Minibinder design against a PVC group CheW-like domain-containing protein

Target, a CheW-like domain-containing protein from the PVC group: MAAAEPYILFELAGTAYAVPSAAVERMEMVEHVTPVPNAPGYVDGVVFSRGRVVPAVSLRRRFGFAPTEYGPQTRLIVVSQGDRLVGLIVDSARSFVTIAAGAVQPPPEGLATSGNYLAGVATVADRVVLILDVAEVLKGDGGAAAPEPQRA

Starting binder: MSSKRKYIELKLKDKGEVTVLKINQEEDDDIYNVNIQIKDDDLLFATFVEIDKKLELLDSDDDEIAEEVIEILEEFPEDFLEDFSDNEVIIIEN

A model of the two together, with the target as the first chain:
């Protein structure tokens, strides 16, 4: 029997998503994002957070939603994978909930055009929640935040 | 299995019941990143630092709420820091 784990629920364009809290370092307001030349279109730039430069990935753009201006409810969810920190920009952070591992179903394979980012699907209080695979979100083009070291 | 994370339920004077989830401790182990869920879908963040066994607020969505949480946590200092340093156990109050 698998233990239940806490997830941070957030929204993008009215749809509920979640990440395991174990992948999250912290949450911050989105204050100032510095654009980076030649970054992929889904990277809004970088933020300075706790003495570090952290790439700011727009999940709206990553998922193909229309971009919006940052508002008072916009949040930066700083996630880690190995020794990398990446900030995920989301429309709002809603709550945290505990989801049993047995309640997580695999994403539908036939509909996985952008589903590489999904670890699963769950129903929470009669609402469908799309659970992110943080490793996949950061893999591949996730290195766009800092793919090149400084040259001379 | 992933470690279980538990939360602490507190009662604030004006906001009523809130739930505090420790997300992690940062580089120094004295810095705690938390989320505070107020009933009806308000999820706040806060960052606390422990200095000389007292909690200080570094950053938050709402300083008044975060400082009240600190005050309550400091009323029960026994084991609350162990709960925040242990990903599997948080004392549920009330």
């Amino acid at each position: 029997m698998a233990a239940a784990e806490p997830y941070i629920l957030f929204e993008l364009a009215g749809t509920a998503y979640a990440v395991p809290s174990a992948a999250v370092e912290r949450m911050e307001m989105v204050e100032h994002v510095t654009p980076v030349p030649n970054a992929p279109g889904y990277v809004d730039g970088v933020v300075f957070s706790r003495g570090r430069v952290v790439p700011a990935v727009s999940l709206r753009r990553r998922f193909g939603f229309a971009p919006t201006e940052y508002g008072p409810q916009t949040r930066l969810i700083v996630v880690s994978q190995g020794d990398r920190l990446v900030g995920l920009i989301v429309d709002s952070a809603r709550s945290f909930v505990t989801i049993a591992a047995g309640a997580v179903q695999p994403p539908p394979e036939g509909l996985a055009t952008s589903g590489n980012y999904l670890a699963g699907v769950a129903t929470v209080a009669d609402r469908v929640v799309l659970i992110l695979d943080v490793a996949e979100v950061l893999k591949g083009d996730g290195g766009a935040a800092a793919p090149e070291p400084q040259r001379a | 299995m992933s470690s279980k994370r538990k939360y602490i339920e507190l009662k604030l004077k004006d906001k009523g019941e809130v739930t505090v989830l420790k997300i992690n401790q940062e580089e120094d182990d004295d810095i705690y990143n938390v989320n505070i869920q107020i009933k009806d879908d308000d999820l706040l963040f806060a960052t606390f630092v422990e200095i000389d066994k007292k909690l200080e607020l570094l950053d938050s969505d709402d300083d008044e709420i975060a400082e009240e949480v600190i005050e309550i946590l400091e009323e029960f200092p026994e084991d609350f820091l162990e709960d925040f340093s242990d990903n599997e156990v948080i004392i549920i109050e009330n």

All structures and binding outcomes below are computed predictions, and none has been measured.

Mutant 1. L21Q with E27Q, against the starting binder, is predicted to be about equivalent. On the binder's first strand, L21 packs against target P6 and F96. Q21 keeps the F96 contact and trades P6 for a hydrogen bond to target S21, which may be an even exchange. Binder loop position 27 makes no stable contact as either residue. The starting binder remains the current lead.

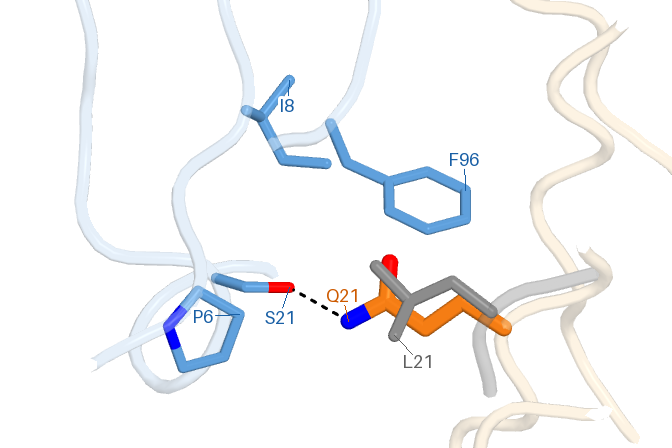
Binder L21Q near target P6, I8, S21 and F96, with the old side chain gray, the new one orange and target residues blue. These views use one predicted model apiece and draw its polar contacts as dashes; the text follows the consensus of the predictions, so the two can differ.

Mutant 2. Modeling suggests that K4S with L21W greatly loosens binding relative to the current lead. No reliable complex emerges, so there are no new contacts to inspect. K4, in the binder's first helix, has no stable target contact to lose. Since position 21 accepts glutamine, tryptophan may simply be too bulky beside target P6 and F96, though K4S could contribute. Neither substitution is kept.

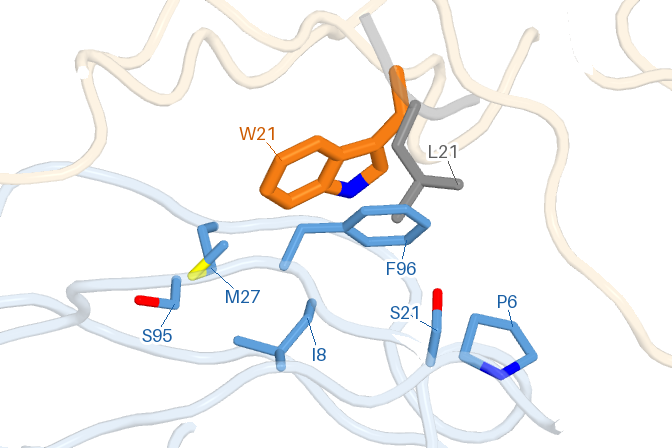
Binder L21W with target P6, I8, S21, M27, S95 and F96.

Mutant 3. For Q37Y with D61W, the predicted verdict is a severely impaired binder. In the current lead, Q37 on the second strand packs against target S95 and F96 and hydrogen-bonds to the F96 backbone, while D61, in a loop, forms a salt bridge with target R75. The model cannot place the mutant with confidence. Both compact polar groups become large rings, and either could be responsible. The lead is unchanged.

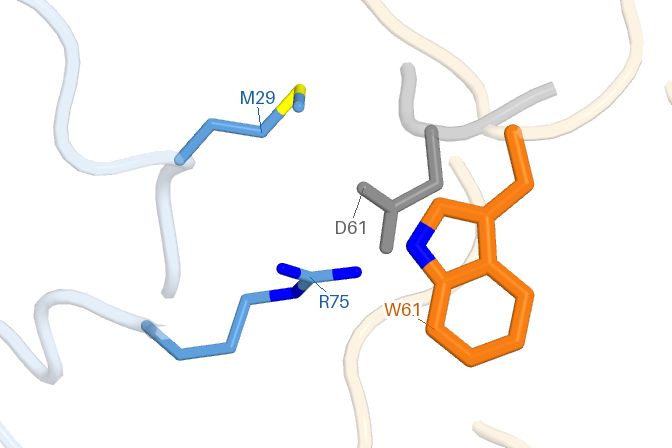
Binder D61W, laid onto the earlier design's pose, with target M29 and R75.

Mutant 4. E27K with N35F: a better binder, by prediction. N35, on the binder's second strand, only grazes target I8, M27 and F96. F35 packs against all three and reaches target V24 and R26 as well. A phenyl ring suits this largely nonpolar patch better than a small amide. Binder K27 makes no stable contact, so F35 is the likelier cause, although the charge reversal is not tested separately. Both substitutions enter the current lead.

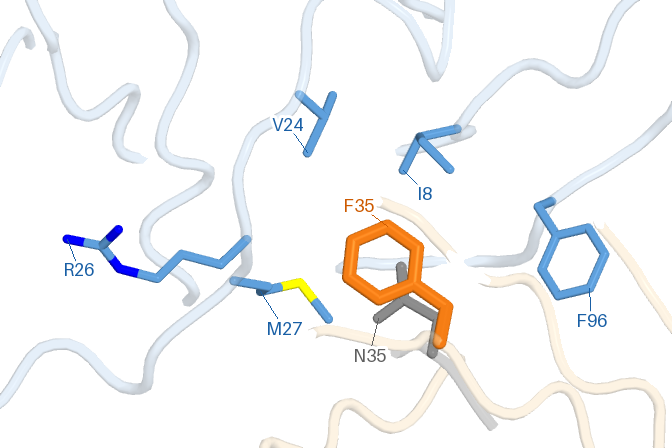
Binder N35F with target I8, V24, R26, M27 and F96.

Mutant 5. The predicted affinity of Y7W with F35Y trails that of the current lead. In the binder's first helix, W7 retains the tyrosine's packing on target F96 and adds target T98. Y35 still meets target I8, M27 and F96 but loses V24 and R26. Its hydroxyl may be awkward to bury, forcing the ring to sit differently. Neither substitution is adopted.

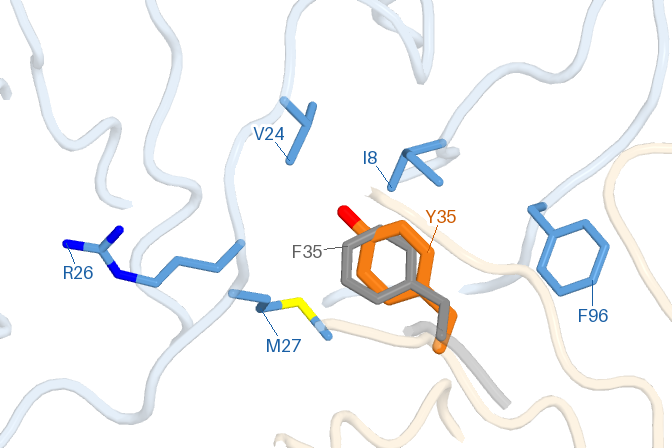
Binder F35Y with target I8, V24, R26, M27 and F96.

Mutant 6. Y7D with F35Y is predicted to bind less avidly than the current lead. Binder D7 gives up the packing on target F96. Y35 now holds target I8, V24, R26 and M27, but it too loses F96. Both tyrosine mutants cover less of the patch, which suggests a preference for phenylalanine, though each also alters position 7. The lead retains Y7 and F35.

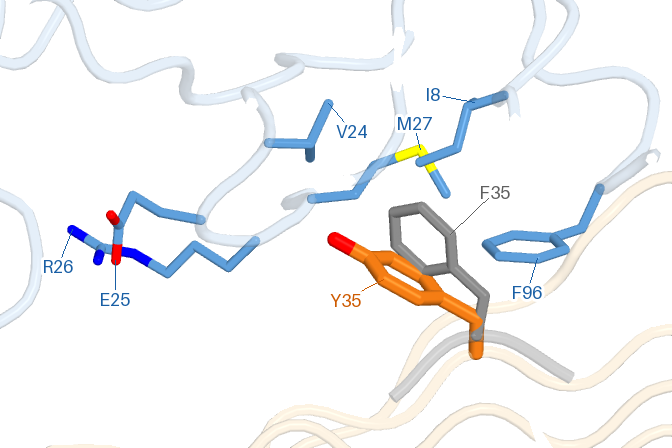
Binder F35Y with target I8, V24, E25, R26, M27 and F96.

Mutant 7. V20G with I91L, against the current lead, is predicted to be better. Binder position 20, on the first strand, only brushes target F96 before and after. On the fifth strand, L91 lightly touches target T98, where I91 has no stable contact. The clearer changes lie elsewhere: binder V89 gains packing on target P6 and F96, while binder L21 and T47 lose packing on target F96 and R50, respectively. The pair may let the binder's C-terminal segment settle closer to the target. Both substitutions are carried forward.

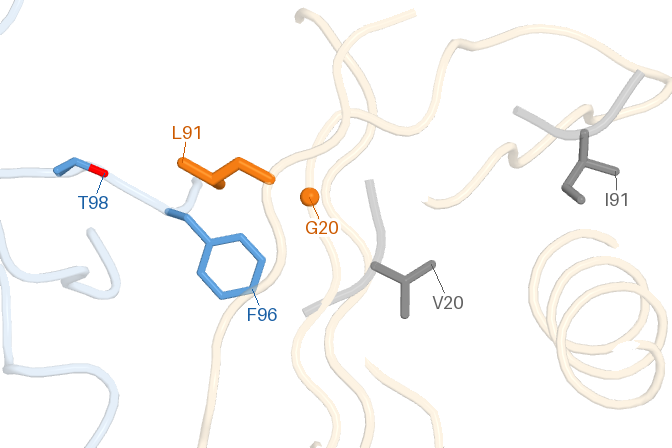
Binder I91L and V20G with target F96 and T98, the old binder laid onto the new pose.

Mutant 8. The modeled complex suggests that M1S with S85D tightens binding relative to the current lead. Both positions lie in binder loops, and neither contacts the target stably before or after. The only change noted is a lost hydrogen bond from binder K22 to the backbone of target S21, so the contacts do not explain the gain. This mutant becomes the current lead.

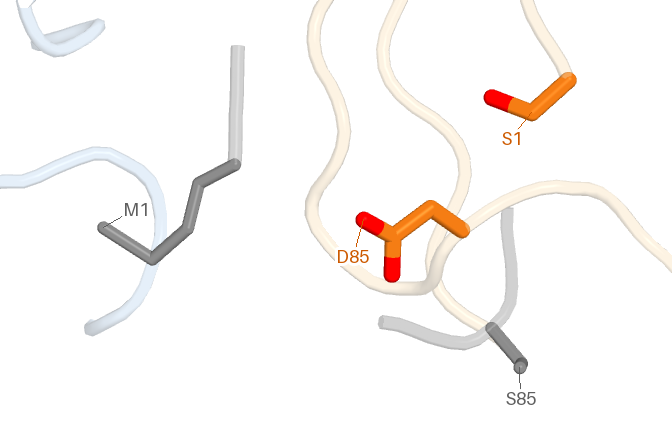
Binder M1S and S85D, the old binder laid onto the new pose, with no target residue close enough to draw.

Mutant 9. For D61E with N87M, the predicted verdict is a heavily impaired binder. Binder E61 preserves the salt bridge to target R75 and adds packing on target M29, while M87 loses the asparagine's loop contact with target A22. The binder shifts position. Its T47 regains packing on target R50, but its D42 loses a salt bridge to target R94, and its L43 loses backbone hydrogen bonds to target A93 and R94. Disrupting that strand pairing plausibly outweighs the gains, though either substitution could trigger it. Both are dropped.

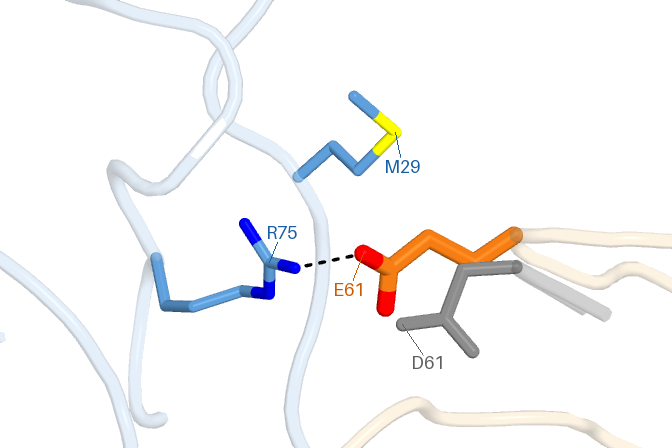
Binder D61E with target M29 and R75.

Mutant 10. Q37A with L43I: a much worse binder, by prediction. The model finds no convincing placement. Alanine cannot make the side-chain hydrogen bond from binder Q37 to the backbone of target F96. In the lead, loop residue L43 packs against target I8, M27, A93, S95 and F96 while its backbone pairs with target A93 and R94. Isoleucine branches closer to the backbone and might disturb both roles. The two effects cannot be separated, and the lead stands.

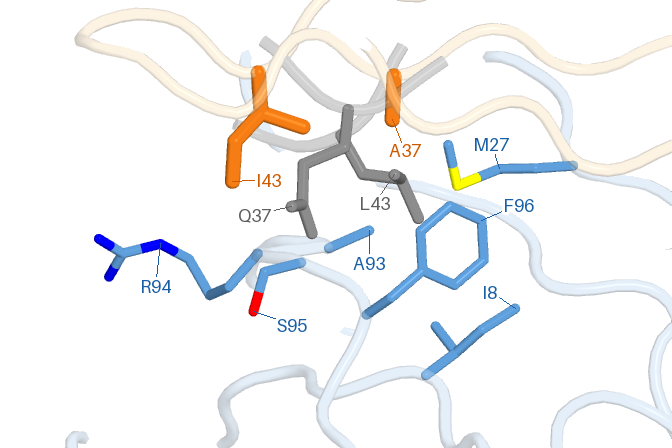
Binder L43I and Q37A, laid onto the earlier design's pose, with target I8, M27, A93, R94, S95 and F96.

Mutant 11. The expected affinity of G20V with F35N falls far below that of the current lead. Both restore starting residues. Binder F35 packs on target I8, V24 through M27, and F96, whereas N35 merely skims I8, M27 and F96. Position 20 stays in marginal contact with target F96. The binder moves, bringing its Y7 onto target F96, while its V89 and L91 leave that residue and V89 also leaves target P6. This supports the value of the ring at 35, although G20V may share the blame. The lead keeps G20 and F35.

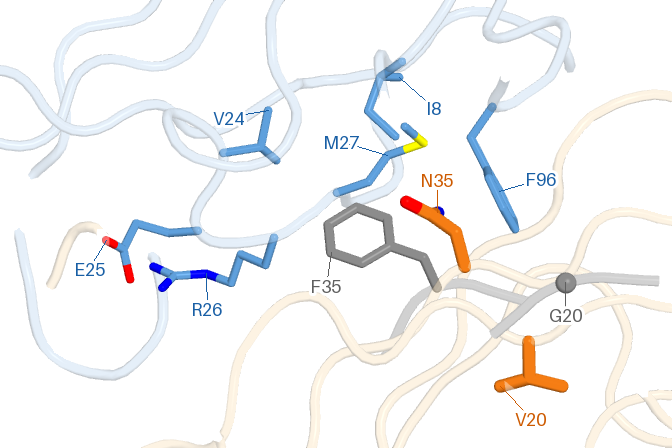
Binder F35N and G20V with target I8, V24, E25, R26, M27 and F96.

Mutant 12. D41E with L44K is predicted to bind more avidly than the current lead. Binder loop position 41 remains at the fringe of target R94, and position 44, on the third strand, at the fringe of target M27. Elsewhere, binder D61 adds packing on target R75, and binder K22 loses a hydrogen bond to the backbone of target V24. These small changes offer no clear explanation. Both substitutions join the current lead.

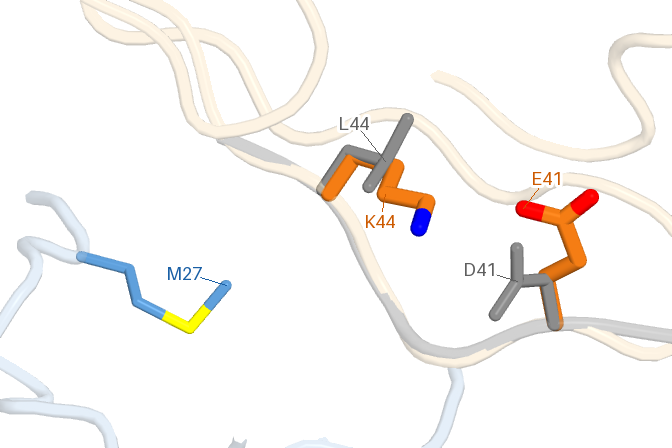
Binder D41E and L44K with target M27.

Mutant 13. N87H with L91E, against the current lead, is predicted to be roughly equivalent. Binder H87 keeps the packing on target A22 and adds hydrogen bonds to target S21 and V24. Binder E91 exchanges the leucine's packing on target F96 for a hydrogen bond to target T98. Binder K22 gains contacts with target I8 and V24, while binder F35 and L43 lose target E25 and M27, respectively. The polar gains may just offset the lost packing. The lead is unchanged.

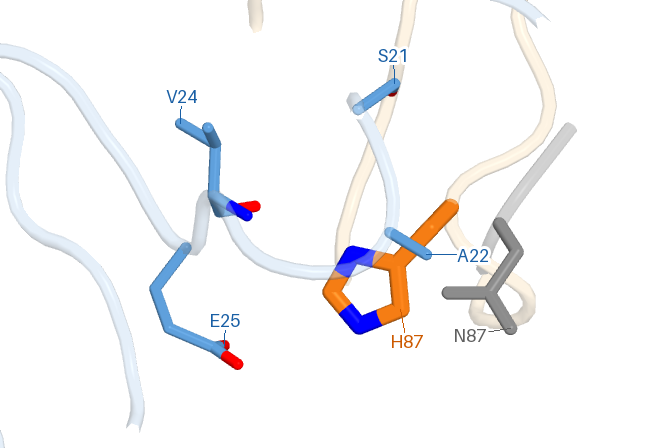
Binder N87H with target S21, A22, V24 and E25.

Mutant 14. The modeled complex suggests that K11I with I65V leaves binding essentially unchanged from the current lead. These positions lie in the binder's first and second helices and make no stable target contact in either design, consistent with a neutral result. Neither substitution is retained.

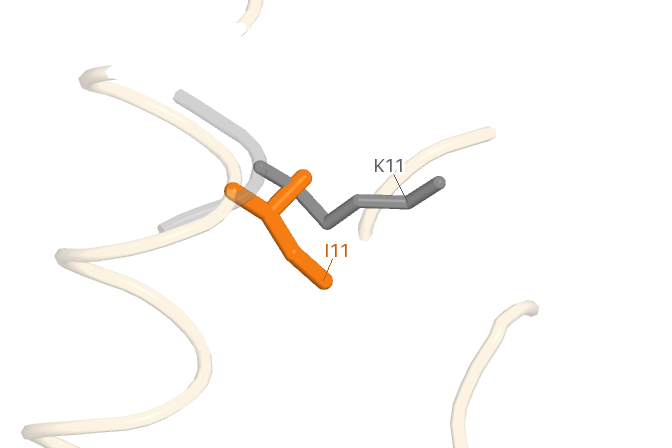
Binder K11I, with no target residue close enough to draw.

Mutant 15. For N33D with D42S, the predicted verdict is a badly impaired binder. No dependable complex is modeled. In the lead, N33 on the second strand packs on target R26 and hydrogen-bonds to target R50 and the backbone of target E25. Aspartate might seem suited to the arginines, but it lacks the amide's hydrogen-bond donor and brings negative charge near E25. Serine cannot replace the salt bridge from binder D42 to target R94. Either loss could matter, and both substitutions are discarded.

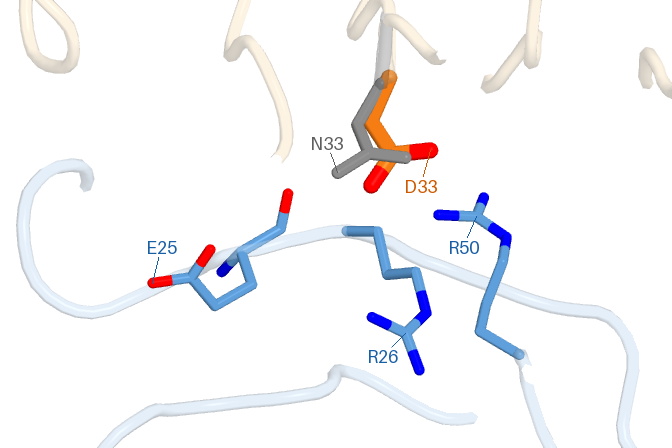
Binder N33D, laid onto the earlier design's pose, with target E25, R26 and R50.

Mutant 16. K22Q with Q37F: a far worse binder, by prediction. The binder has no confident position on the target. In the lead, K22 on the first strand packs against target S21 and F96, and Q37 packs on target F96 and hydrogen-bonds to its backbone. Phenylalanine cannot supply that bond. Tyrosine, alanine and phenylalanine at 37 all accompany large losses, pointing to a need for glutamine, although each comes with a second substitution. The lead stays as it is.

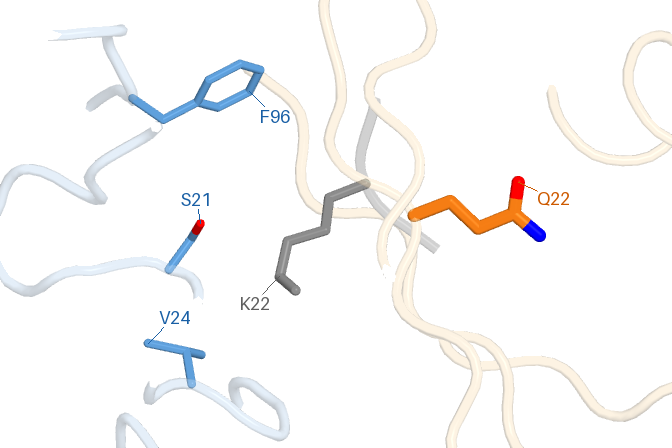
Binder K22Q with target S21, V24 and F96.

The best design overall is mutant 12, which carries M1S, V20G, E27K, N35F, D41E, L44K, S85D and I91L. It has a confidently modeled interface and is predicted to bind far better than the starting binder.

Final binder: SSSKRKYIELKLKDKGEVTGLKINQEKDDDIYNVFIQIKDEDLKFATFVEIDKKLELLDSDDDEIAEEVIEILEEFPEDFLEDFDDNEVILIEN

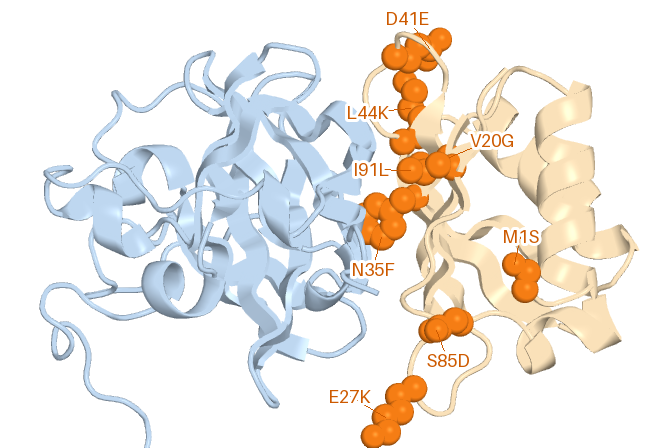
The final complex, with the target pale blue, the binder pale orange and side chains that differ from the start as orange spheres.

The predictions favor close nonpolar packing on the target's strand surface around I8, M27 and F96. Phenylalanine at binder 35 covers this patch, with leucine at 43 alongside. Binder F45 extends the packing to target M29 and R75, while binder K22, V89 and L91 surround target F96.

They also favor polar groups that meet the target's exposed backbone: binder N24 and N33 at target V24 and E25, binder Q37 at target F96, and the backbone of binder L43 at target A93 and R94. Acidic side chains answer the target's arginines, with binder E26 facing R26 and R50, D42 facing R94, and D61 facing R75.

Because every mutant pairs two substitutions, the cautions are inferences. The predictions argue against tryptophan at binder 21 or 61, tyrosine or asparagine at 35, replacing the amides at 33 and 37, removing the charge at 42, and changes that disturb the backbone pairing at 43.